Researcher: The target is a Streptomyces CdiI C-terminal domain-containing protein: MDLSFWTLAYYSRSWERALRELEASENSTSCLISSITDPETANFIFCWPIYREGEAVHVQNSIIFLDGLEEEFNPQEPWRYVEARSLVDEDGNQISEWSTTISEVRRFRESIGGQ

The starting binder is an antibody Fv: VH: QVQLQQSGPRLVRPSQTLSLTCAISGDSITKRHVVWNWIRQSPSRGLEWLGYTVYNSRWLNDYAVSVKSRITVNPDTSRNQFTLQLNSVTPEDTALYYCARFRPTQSFQYWGQGTLVTVSS VL: QSALTQPASVSGSPGQSITISCTGTSSDIGGFNYVSWYQQHPDKAPKVLLYYVNVRASGVSSRFSGSKSGNTASLTISGLQAEDQADYHCSSYAGNNTWVFGGGTKLTVL

Predicted structure:
């Protein structure tokens, strides 16, 4: 976790908000910013798109390009920049993901939000 | 099948500009979520990332601090290729130069064949 | 002098397991999870084995595994085979859209 731009408190608040997005609907998408540097100078940042399908939650690795967005980058709502889930990339290779449950996600969110 | 084919001179004199080309087949240089890089390798320093170009609504670049004042990576969309220019070279720039494609779901999966460039009088 | 520190060489016998370390700082391996490992045979370009610390690239044997603890990443090769004799490189994302590599490790299979 890169602390050059965001403090741990900023990451905790961002993640807590993003994980709440998954709890509102059984079919939803969110995204955790895994590391961020100054958005005014960086071309992209790393993130974890999160896809909920009922009780199942799938997590992938991705980037968000910060230039060329239709509006100013909003790090408070990173799920707005995430594409629909795909199991294969444009080269036909499988996209790695790991899976958990919404119950585990809720437990984790409560642990970072309730400190 | 994605292939990266490199070309350029093997000998460059000190203070001149090193210029290499990477031609892309089986892919488009404007492919989304793909970053086009130059990486070099020497016995003393191992692999060293130099910089990239990437298309996202416009062309974006970033470069390693060690070469940032001397390097340019340029796309050529019409020829589906990208180039490395490294100005004011010294013998310390002698290395095997690679172009490589980066994608978050694959890392640096595709590499050119390598071009050994010697900087010498 | 590379940004990431690897042992210059390691060796092992067929069938054994070996581990190659890659040590950085909190500004690279310690701060980011995009850590990759590459195999390089003589006169060939590097071939990616792992990325994101422990995700195997397409077609890579399960004998290759990765881990990270603090500022040190590790590549483990189990069931060592003669074909594993090669150079191995690590890399890490280093923030601000930059990458760093290790100096490389020569693996000898005895």
């Amino acid at each position: 976790m890169d602390l050059s731009f965001w403090t741990l408190a900023y990451y905790s608040r961002s993640w807590e908000r993003a994980l709440r997005e998954l709890e509102a609907s059984e079919n939803s998408t969110s995204c955790l910013i895994s590391s961020i540097t100054d958005p005014e100078t960086a071309n992209f940042i790393f993130c974890w798109p999160i896809y909920r399908e009922g009780e199942a939650v799938h997590v992938q690795n991705s980037i968000i390009f910060l230039d060329g967005l239709e509006e100013e980058f909003n790090p408070q709502e990173p799920w707005r920049y995430v594409e629909a889930r795909s199991l294969v990339d444009e080269d036909g290779n499988q996209i790695s993901e790991w899976s958990t449950t919404i119950s585990e996600v809720r437990r984790f969110r409560e642990s970072i939000g309730g400190q | 099948q994605v292939q990266l084919q490199q070309s350029g001179p093997r000998l460059v004199r000190p203070s001149q500009t090193l210029s290499l080309t990477c031609a892309i087949s089986g892919d488009s240089i404007t492919k989304r979520h793909v970053v086009w890089n130059w990486i070099r390798q020497s016995p003393s320093r191992g692999l060293e990332w130099l910089g990239y170009t990437v298309y996202n609504s416009r062309w974006l670049n970033d470069y390693a601090v060690s070469v940032k004042s001397r390097i340019t990576v340029n796309p050529d969309t019409s020829r589906n290729q990208f180039t490395l220019q490294l100005n004011s070279v010294t013998p310390e720039d002698t290395a095997l130069y690679y172009c490589a494609r980066f994608r978050p779901t694959q890392s640096f999966q595709y590499w050119g064949q390598g071009t050994l460039v010697t900087v010498s009088s | 002098q590379s940004a990431l520190t690897q042992p210059a060489s390691v060796s092992g016998s067929p069938g054994q397991s070996i581990t190659i370390s890659c040590t950085g700082t909190s500004s690279d391996i310690g701060g980011f999870n995009y850590v990759s490992w590459y195999q390089q045979h003589p006169d060939k370009a590097p071939k990616v084995l792992l990325y994101y610390v422990n995700v195997r690239a397409s077609g890579v044997s399960s004998r290759f595994s990765g881990s990270k603890s603090g500022n040190t990443a590790s590549l483990t090769i189990s069931g060592l085979q003669a074909e594993d004799q090669a150079d191995y490189h690590c890399s890490s994302y280093a923030g601000n859209n930059t990458w760093v590599f290790g100096g490389g490790t020569k693996l000898t299979v005895l």

How does it sit?

Modeller: Every structure and effect here is computed, with nothing measured in a lab. Numbering is sequential along each chain; binder residues are marked heavy or light, and unmarked ones are the target's.

The binder covers the hydrophobic strand residues F44, F46, I63 and F65. Basic side chains in heavy CDR1 and CDR3 pair with an acidic loop at E90 and D91, heavy CDR2 meets N43 and D67, and light CDR1 lies against the target's N-terminus.

Researcher: Explain briefly how light Y52->N changes binding.

Modeller: It leaves predicted binding about as is. The tyrosine in light CDR2 rests against N61, whereas asparagine only grazes N61 and S96. The ring seems dispensable in this setting, and the start remains the running best.

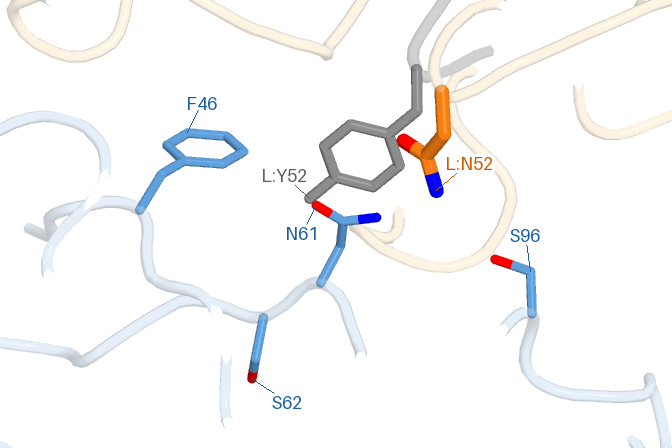
Light Y52->N near target F46, N61, S62 and S96, with the old side chain gray, the new one orange and target residues blue. Dashes in these pictures mark polar contacts in a single prediction; the text counts only contacts that most of the models share.

Researcher: What happens to binding with heavy H33->V/heavy L60->Y?

Modeller: Predicted binding deteriorates. In heavy CDR1, valine trades histidine's hydrogen bond to E83 for contact with I63. In heavy CDR2, tyrosine lies against N43 and D67, as leucine does. The contacts don't establish which replacement is responsible.

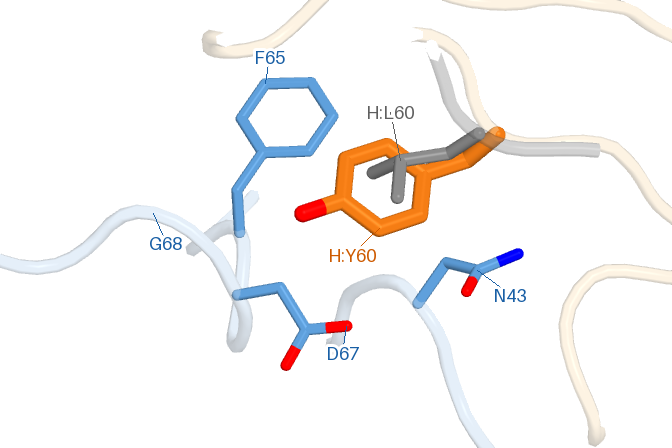
Heavy L60->Y beside target N43, F65, D67 and G68.

Researcher: What does heavy V35->F do to affinity?

Modeller: It raises predicted affinity, making this mutant the running best. The valine in heavy CDR1 has no lasting contact with the target, while phenylalanine reaches F44, I63 and F65. Heavy L60 also gains contact with F65. The larger ring probably fills space over the hydrophobic strands and shields them from water.

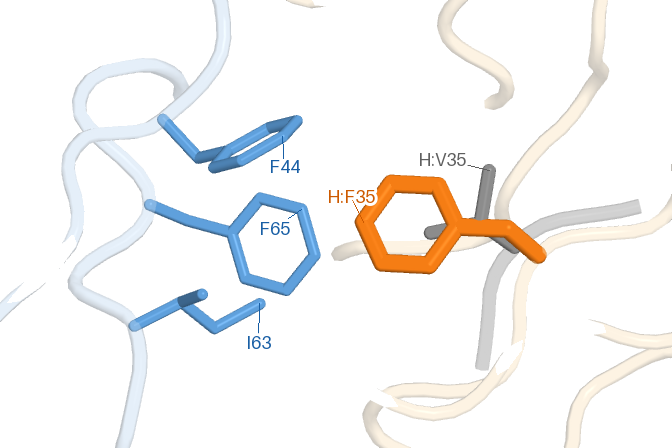
Heavy V35->F with target F44, I63 and F65.

Researcher: How does heavy Y52->K/heavy Q109->D change binding?

Modeller: It erodes modelled binding. The tyrosine in heavy CDR2 hydrogen-bonds to N43 and leans on F44; lysine hardly reaches either. In heavy CDR3, aspartate gives up glutamine's hydrogen bond to N93 and puts negative charge near D91. Lost packing and repulsion could both contribute.

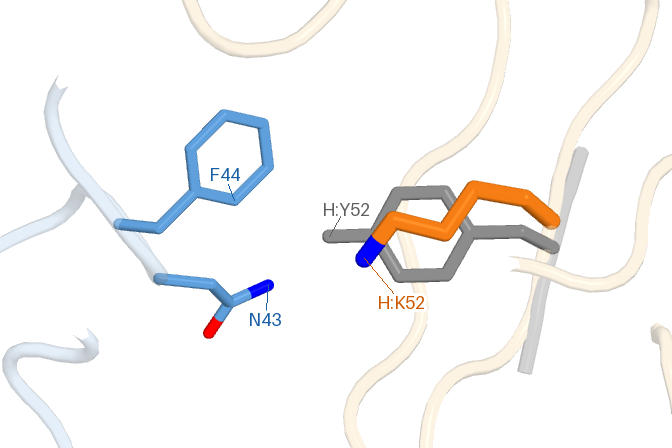
Heavy Y52->K beside target N43 and F44.

Researcher: What happens when the binder carries heavy Q106->E/light G31->Y?

Modeller: Binding is expected to stay about level, so neither is kept. In the running best, heavy Q106 only skims D89 and N93, and glutamate brings a like charge close to D89. The tyrosine in light CDR1 keeps glycine's backbone hydrogen bond to M1 and adds packing against M1, D2 and L3. A penalty and a gain may cancel, or both may be small.

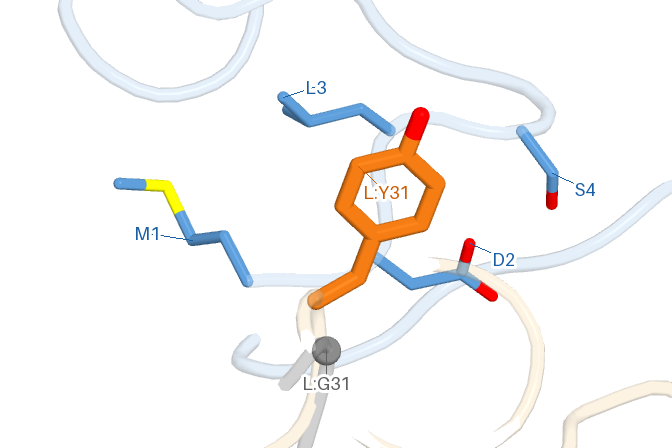
Light G31->Y with target M1, D2, L3 and S4.

Researcher: What does heavy Y52->H/light Y51->F do to affinity?

Modeller: Computed affinity rises, and both join the running best. Histidine loses tyrosine's hydrogen bond to N43 but, unlike lysine, keeps a ring against F44. The light framework replacement removes a hydroxyl and a faint contact with S96. Elsewhere, the backbone of light G31 gains a hydrogen bond to S35, and light W99 meets F46. The benefit may be indirect, and neither replacement can take sole credit.

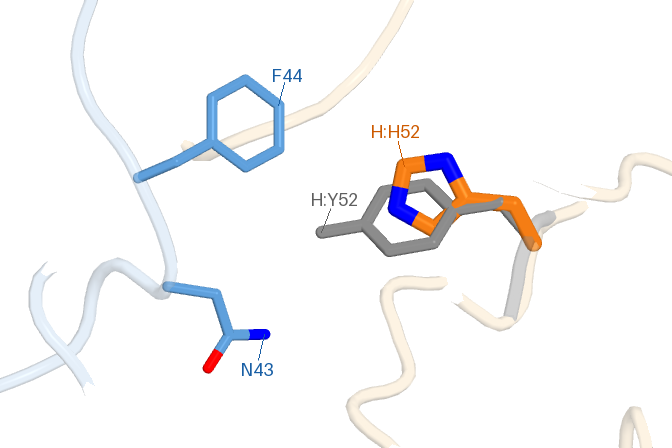
Heavy Y52->H beside target N43 and F44.

Researcher: How does heavy Y55->L/light N97->D change binding?

Modeller: It boosts predicted binding, and both are carried forward. Neither residue at heavy 55 makes steady target contact, but neighbouring heavy N56 and heavy S57 gain hydrogen bonds to D67, perhaps because the loop settles differently. In light CDR3, aspartate keeps asparagine's hydrogen bonds to the N43 and F44 backbone and extends its packing from F44 to A42 and N43. Either replacement could drive the gain, which comes despite heavy R32 losing its salt bridges to E83 and E90.

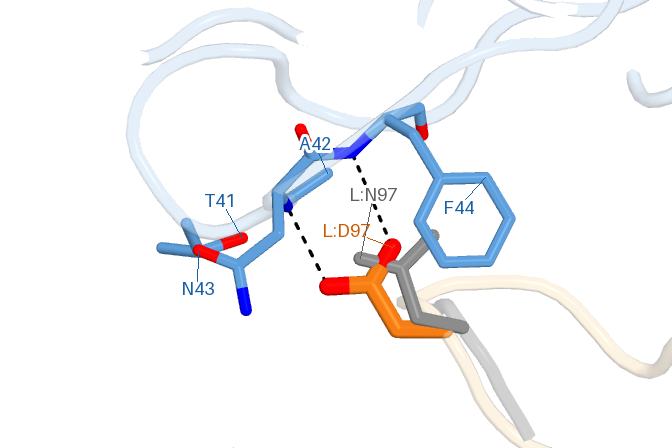
Light N97->D with target T41, A42, N43 and F44.

Researcher: What becomes of binding with heavy L60->Y/light D97->S?

Modeller: It is predicted to weaken. Tyrosine keeps leucine's contacts with N43 and D67 but loses F65. Serine still touches F44 and bonds to the N43 backbone, yet gives up aspartate's bond to the F44 backbone and its packing against A42 and N43. Both mutants with heavy Y60 fare worse, which suggests leucine fits better, though neither isolates it.

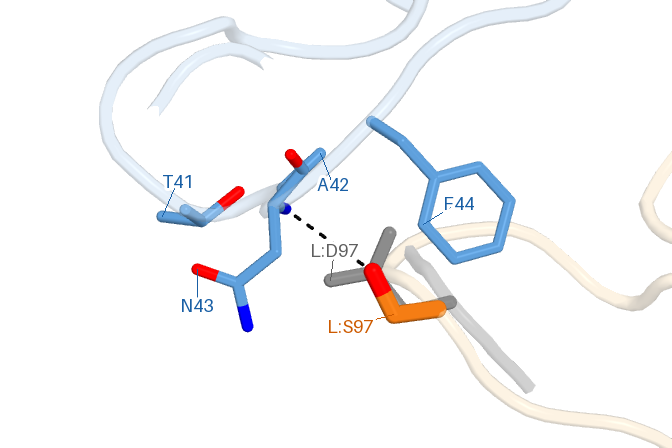
Light D97->S with target T41, A42, N43 and F44.

Researcher: What does heavy T105->I/light Y34->L do to affinity?

Modeller: It lowers modelled affinity. The threonine in heavy CDR3 hydrogen-bonds to D89; isoleucine touches D89 and I95 but has no hydroxyl to offer. In light CDR1, leucine still meets F46, without tyrosine's aromatic ring. The cost could lie in either the missing polar partner or the altered packing.

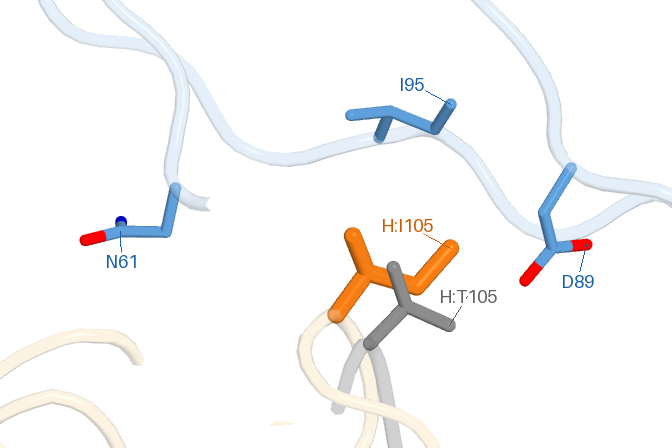
Heavy T105->I near target N61, D89 and I95.

Researcher: How does heavy P104->S alter binding?

Modeller: Predicted binding is essentially unchanged, and the running best keeps proline. Either residue in heavy CDR3 rests on I63, so proline's rigidity seems unnecessary. Light D97 loses its bond to the F44 backbone, suggesting that this bond alone is not decisive.

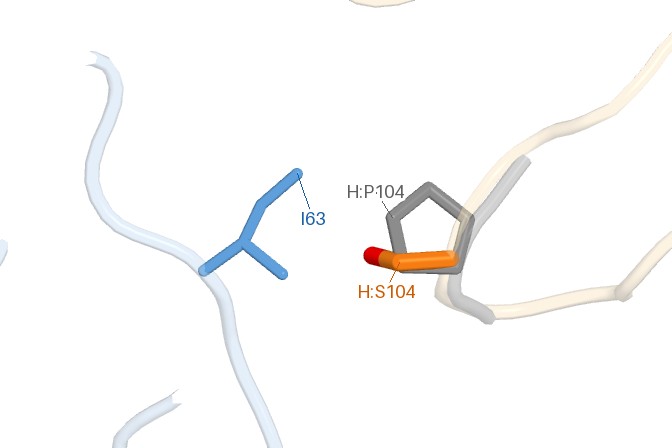
Heavy P104->S beside target I63.

Researcher: What happens to binding with heavy R103->G?

Modeller: Computed binding deteriorates. Arginine forms salt bridges with E90 and D91, while glycine makes no stable contact. Heavy P104 also loses I63, and heavy T105 its hydrogen bond to D89. Arginine probably matters for its charge, and glycine's flexibility may loosen the rest of heavy CDR3.

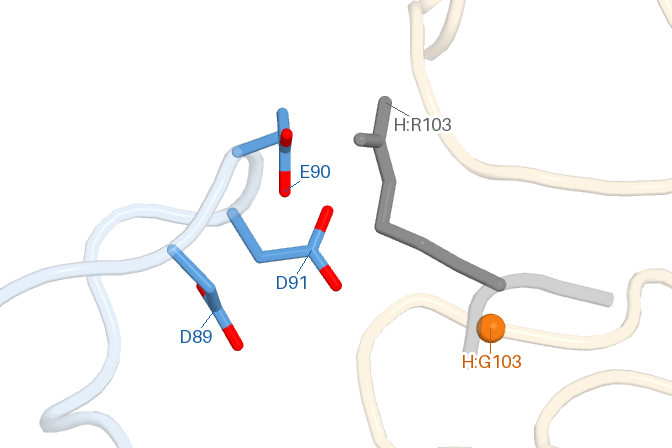
Heavy R103->G with target D89, E90 and D91.

Researcher: What does light G31->L do to affinity?

Modeller: It lowers predicted affinity. Glycine's backbone hydrogen-bonds to D2 and S35 in the running best. With leucine, the backbone bonds to M1 instead, the side chain lies on M1 and D2, and light N96 loses its hydrogen bonds to T37. The added packing apparently fails to repay those losses. Bulk is not always costly here, since tyrosine is tolerated in the earlier paired mutant, whose parent lacks the S35 bond.

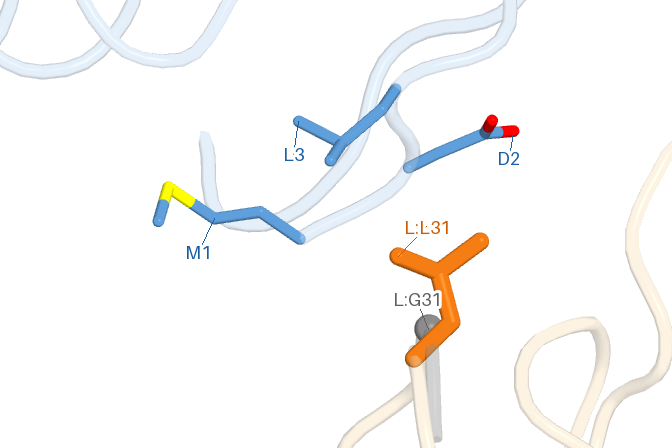
Light G31->L beside target M1, D2 and L3.

Researcher: Explain how light F32->H/light Y52->S changes binding.

Modeller: It erodes predicted binding severely. The phenylalanine in light CDR1 spans D2, S35 and T37, whereas histidine touches and hydrogen-bonds to S35 alone. Serine swaps tyrosine's packing against F46 and N61 for a hydrogen bond to N61. Backbone bonds from light G31 to S35 and light N96 to T37 also disappear. The tolerance of light Y52->N points toward light F32 as the larger loss, but light Y52 now touches F46 too and may matter more than before.

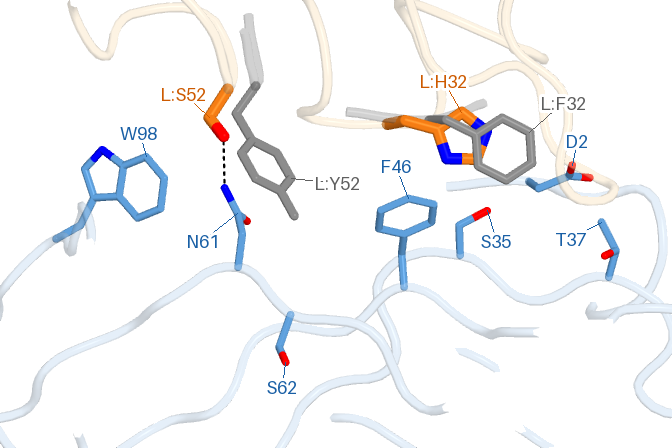
Light F32->H/light Y52->S with target D2, S35, T37, F46 and N61.

Researcher: What happens when the binder carries heavy H33->Y/heavy F35->Y?

Modeller: Binding is expected to decline. At heavy 33, either ring rests on F65. At heavy 35, tyrosine keeps F44 and F65 but loses I63. Heavy V54 and heavy N56 also lose F65, and the latter a hydrogen bond to D67. A hydroxyl may suit this hydrophobic patch poorly, although the larger ring at heavy 33 could also disturb its neighbours.

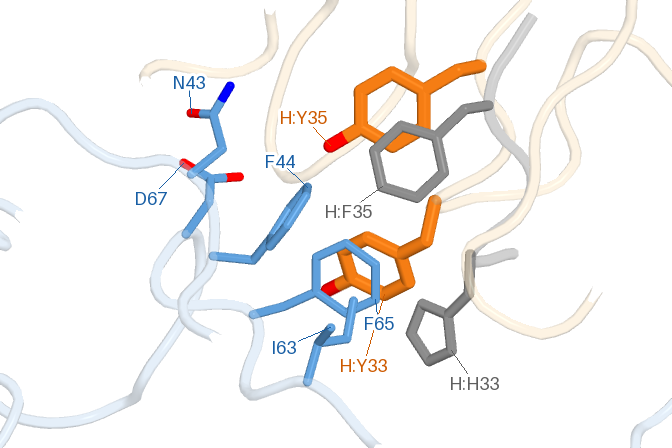
Heavy H33->Y/heavy F35->Y with target N43, F44, I63, F65 and D67.

Researcher: What does light G31->V/light G95->N do to affinity?

Modeller: Modelled affinity falls. Valine loses glycine's backbone bonds to D2 and S35 and finds no steady contact. In light CDR3, glycine only brushes T37, and asparagine just grazes D2, S4 and T37. Light F32 also loses D2 and T37. Branched valine may distort light CDR1, but its effect is not separated from asparagine's.

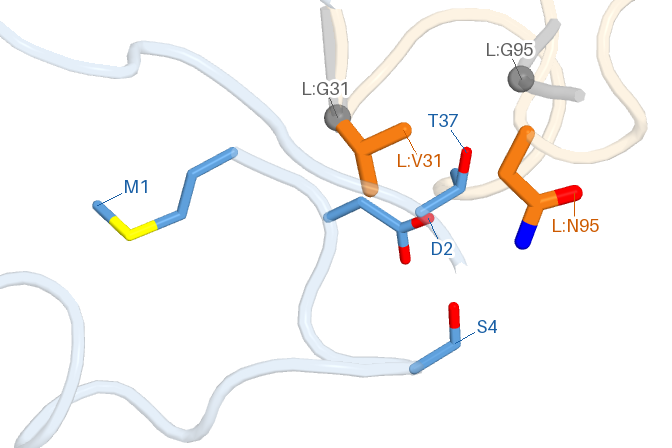
Light G31->V/light G95->N near target M1, D2, S4 and T37.

Researcher: Which design comes out best overall?

Modeller: The one carrying heavy V35->F/heavy Y52->H/heavy Y55->L/light Y51->F/light N97->D. Its predicted binding is far better than the start's, and its interface is modelled with confidence.

Its sequence is: VH: QVQLQQSGPRLVRPSQTLSLTCAISGDSITKRHVFWNWIRQSPSRGLEWLGHTVLNSRWLNDYAVSVKSRITVNPDTSRNQFTLQLNSVTPEDTALYYCARFRPTQSFQYWGQGTLVTVSS VL: QSALTQPASVSGSPGQSITISCTGTSSDIGGFNYVSWYQQHPDKAPKVLLFYVNVRASGVSSRFSGSKSGNTASLTISGLQAEDQADYHCSSYAGNDTWVFGGGTKLTVL

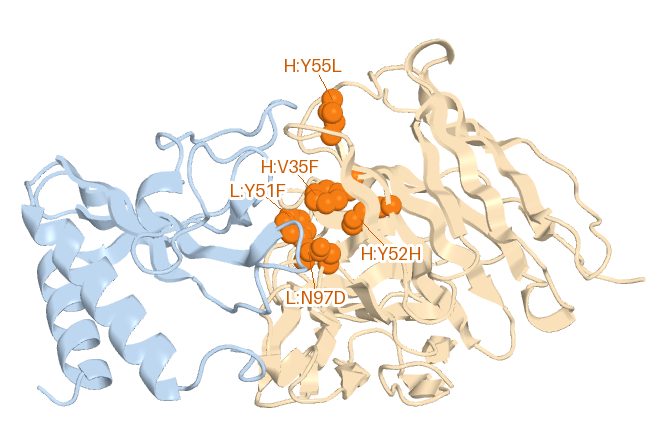
The whole final complex, with the target pale blue, the binder pale orange and side chains that differ from the start as orange spheres.

Researcher: What does this target want from a binder?

Modeller: The predictions favor hydrophobic cover for the strands, most clearly phenylalanine at heavy 35 against F44, I63 and F65. Leucine at heavy 60 adds to that cover, and light Y34, light Y52 and light Y93 gather around F46.

At the acidic loop, they favor positive charge and hydrogen-bond donors, especially arginine at heavy 103, accompanied by heavy K31, heavy R101 and heavy T105. Around the edges, they favor glycine at light 31 for backbone bonding, phenylalanine at light 32 for broad packing, aspartate at light 97 by N43 and F44, a ring at heavy 52, and polar partners for D67 at heavy 56 and 57.

They argue against stripping the side chain from heavy R103 or putting leucine at light 31. Less certainly, because the evidence comes from paired replacements, they disfavor tyrosine at heavy 35 or 60, an acid beside D91, and smaller polar residues at light 32 and 52 together.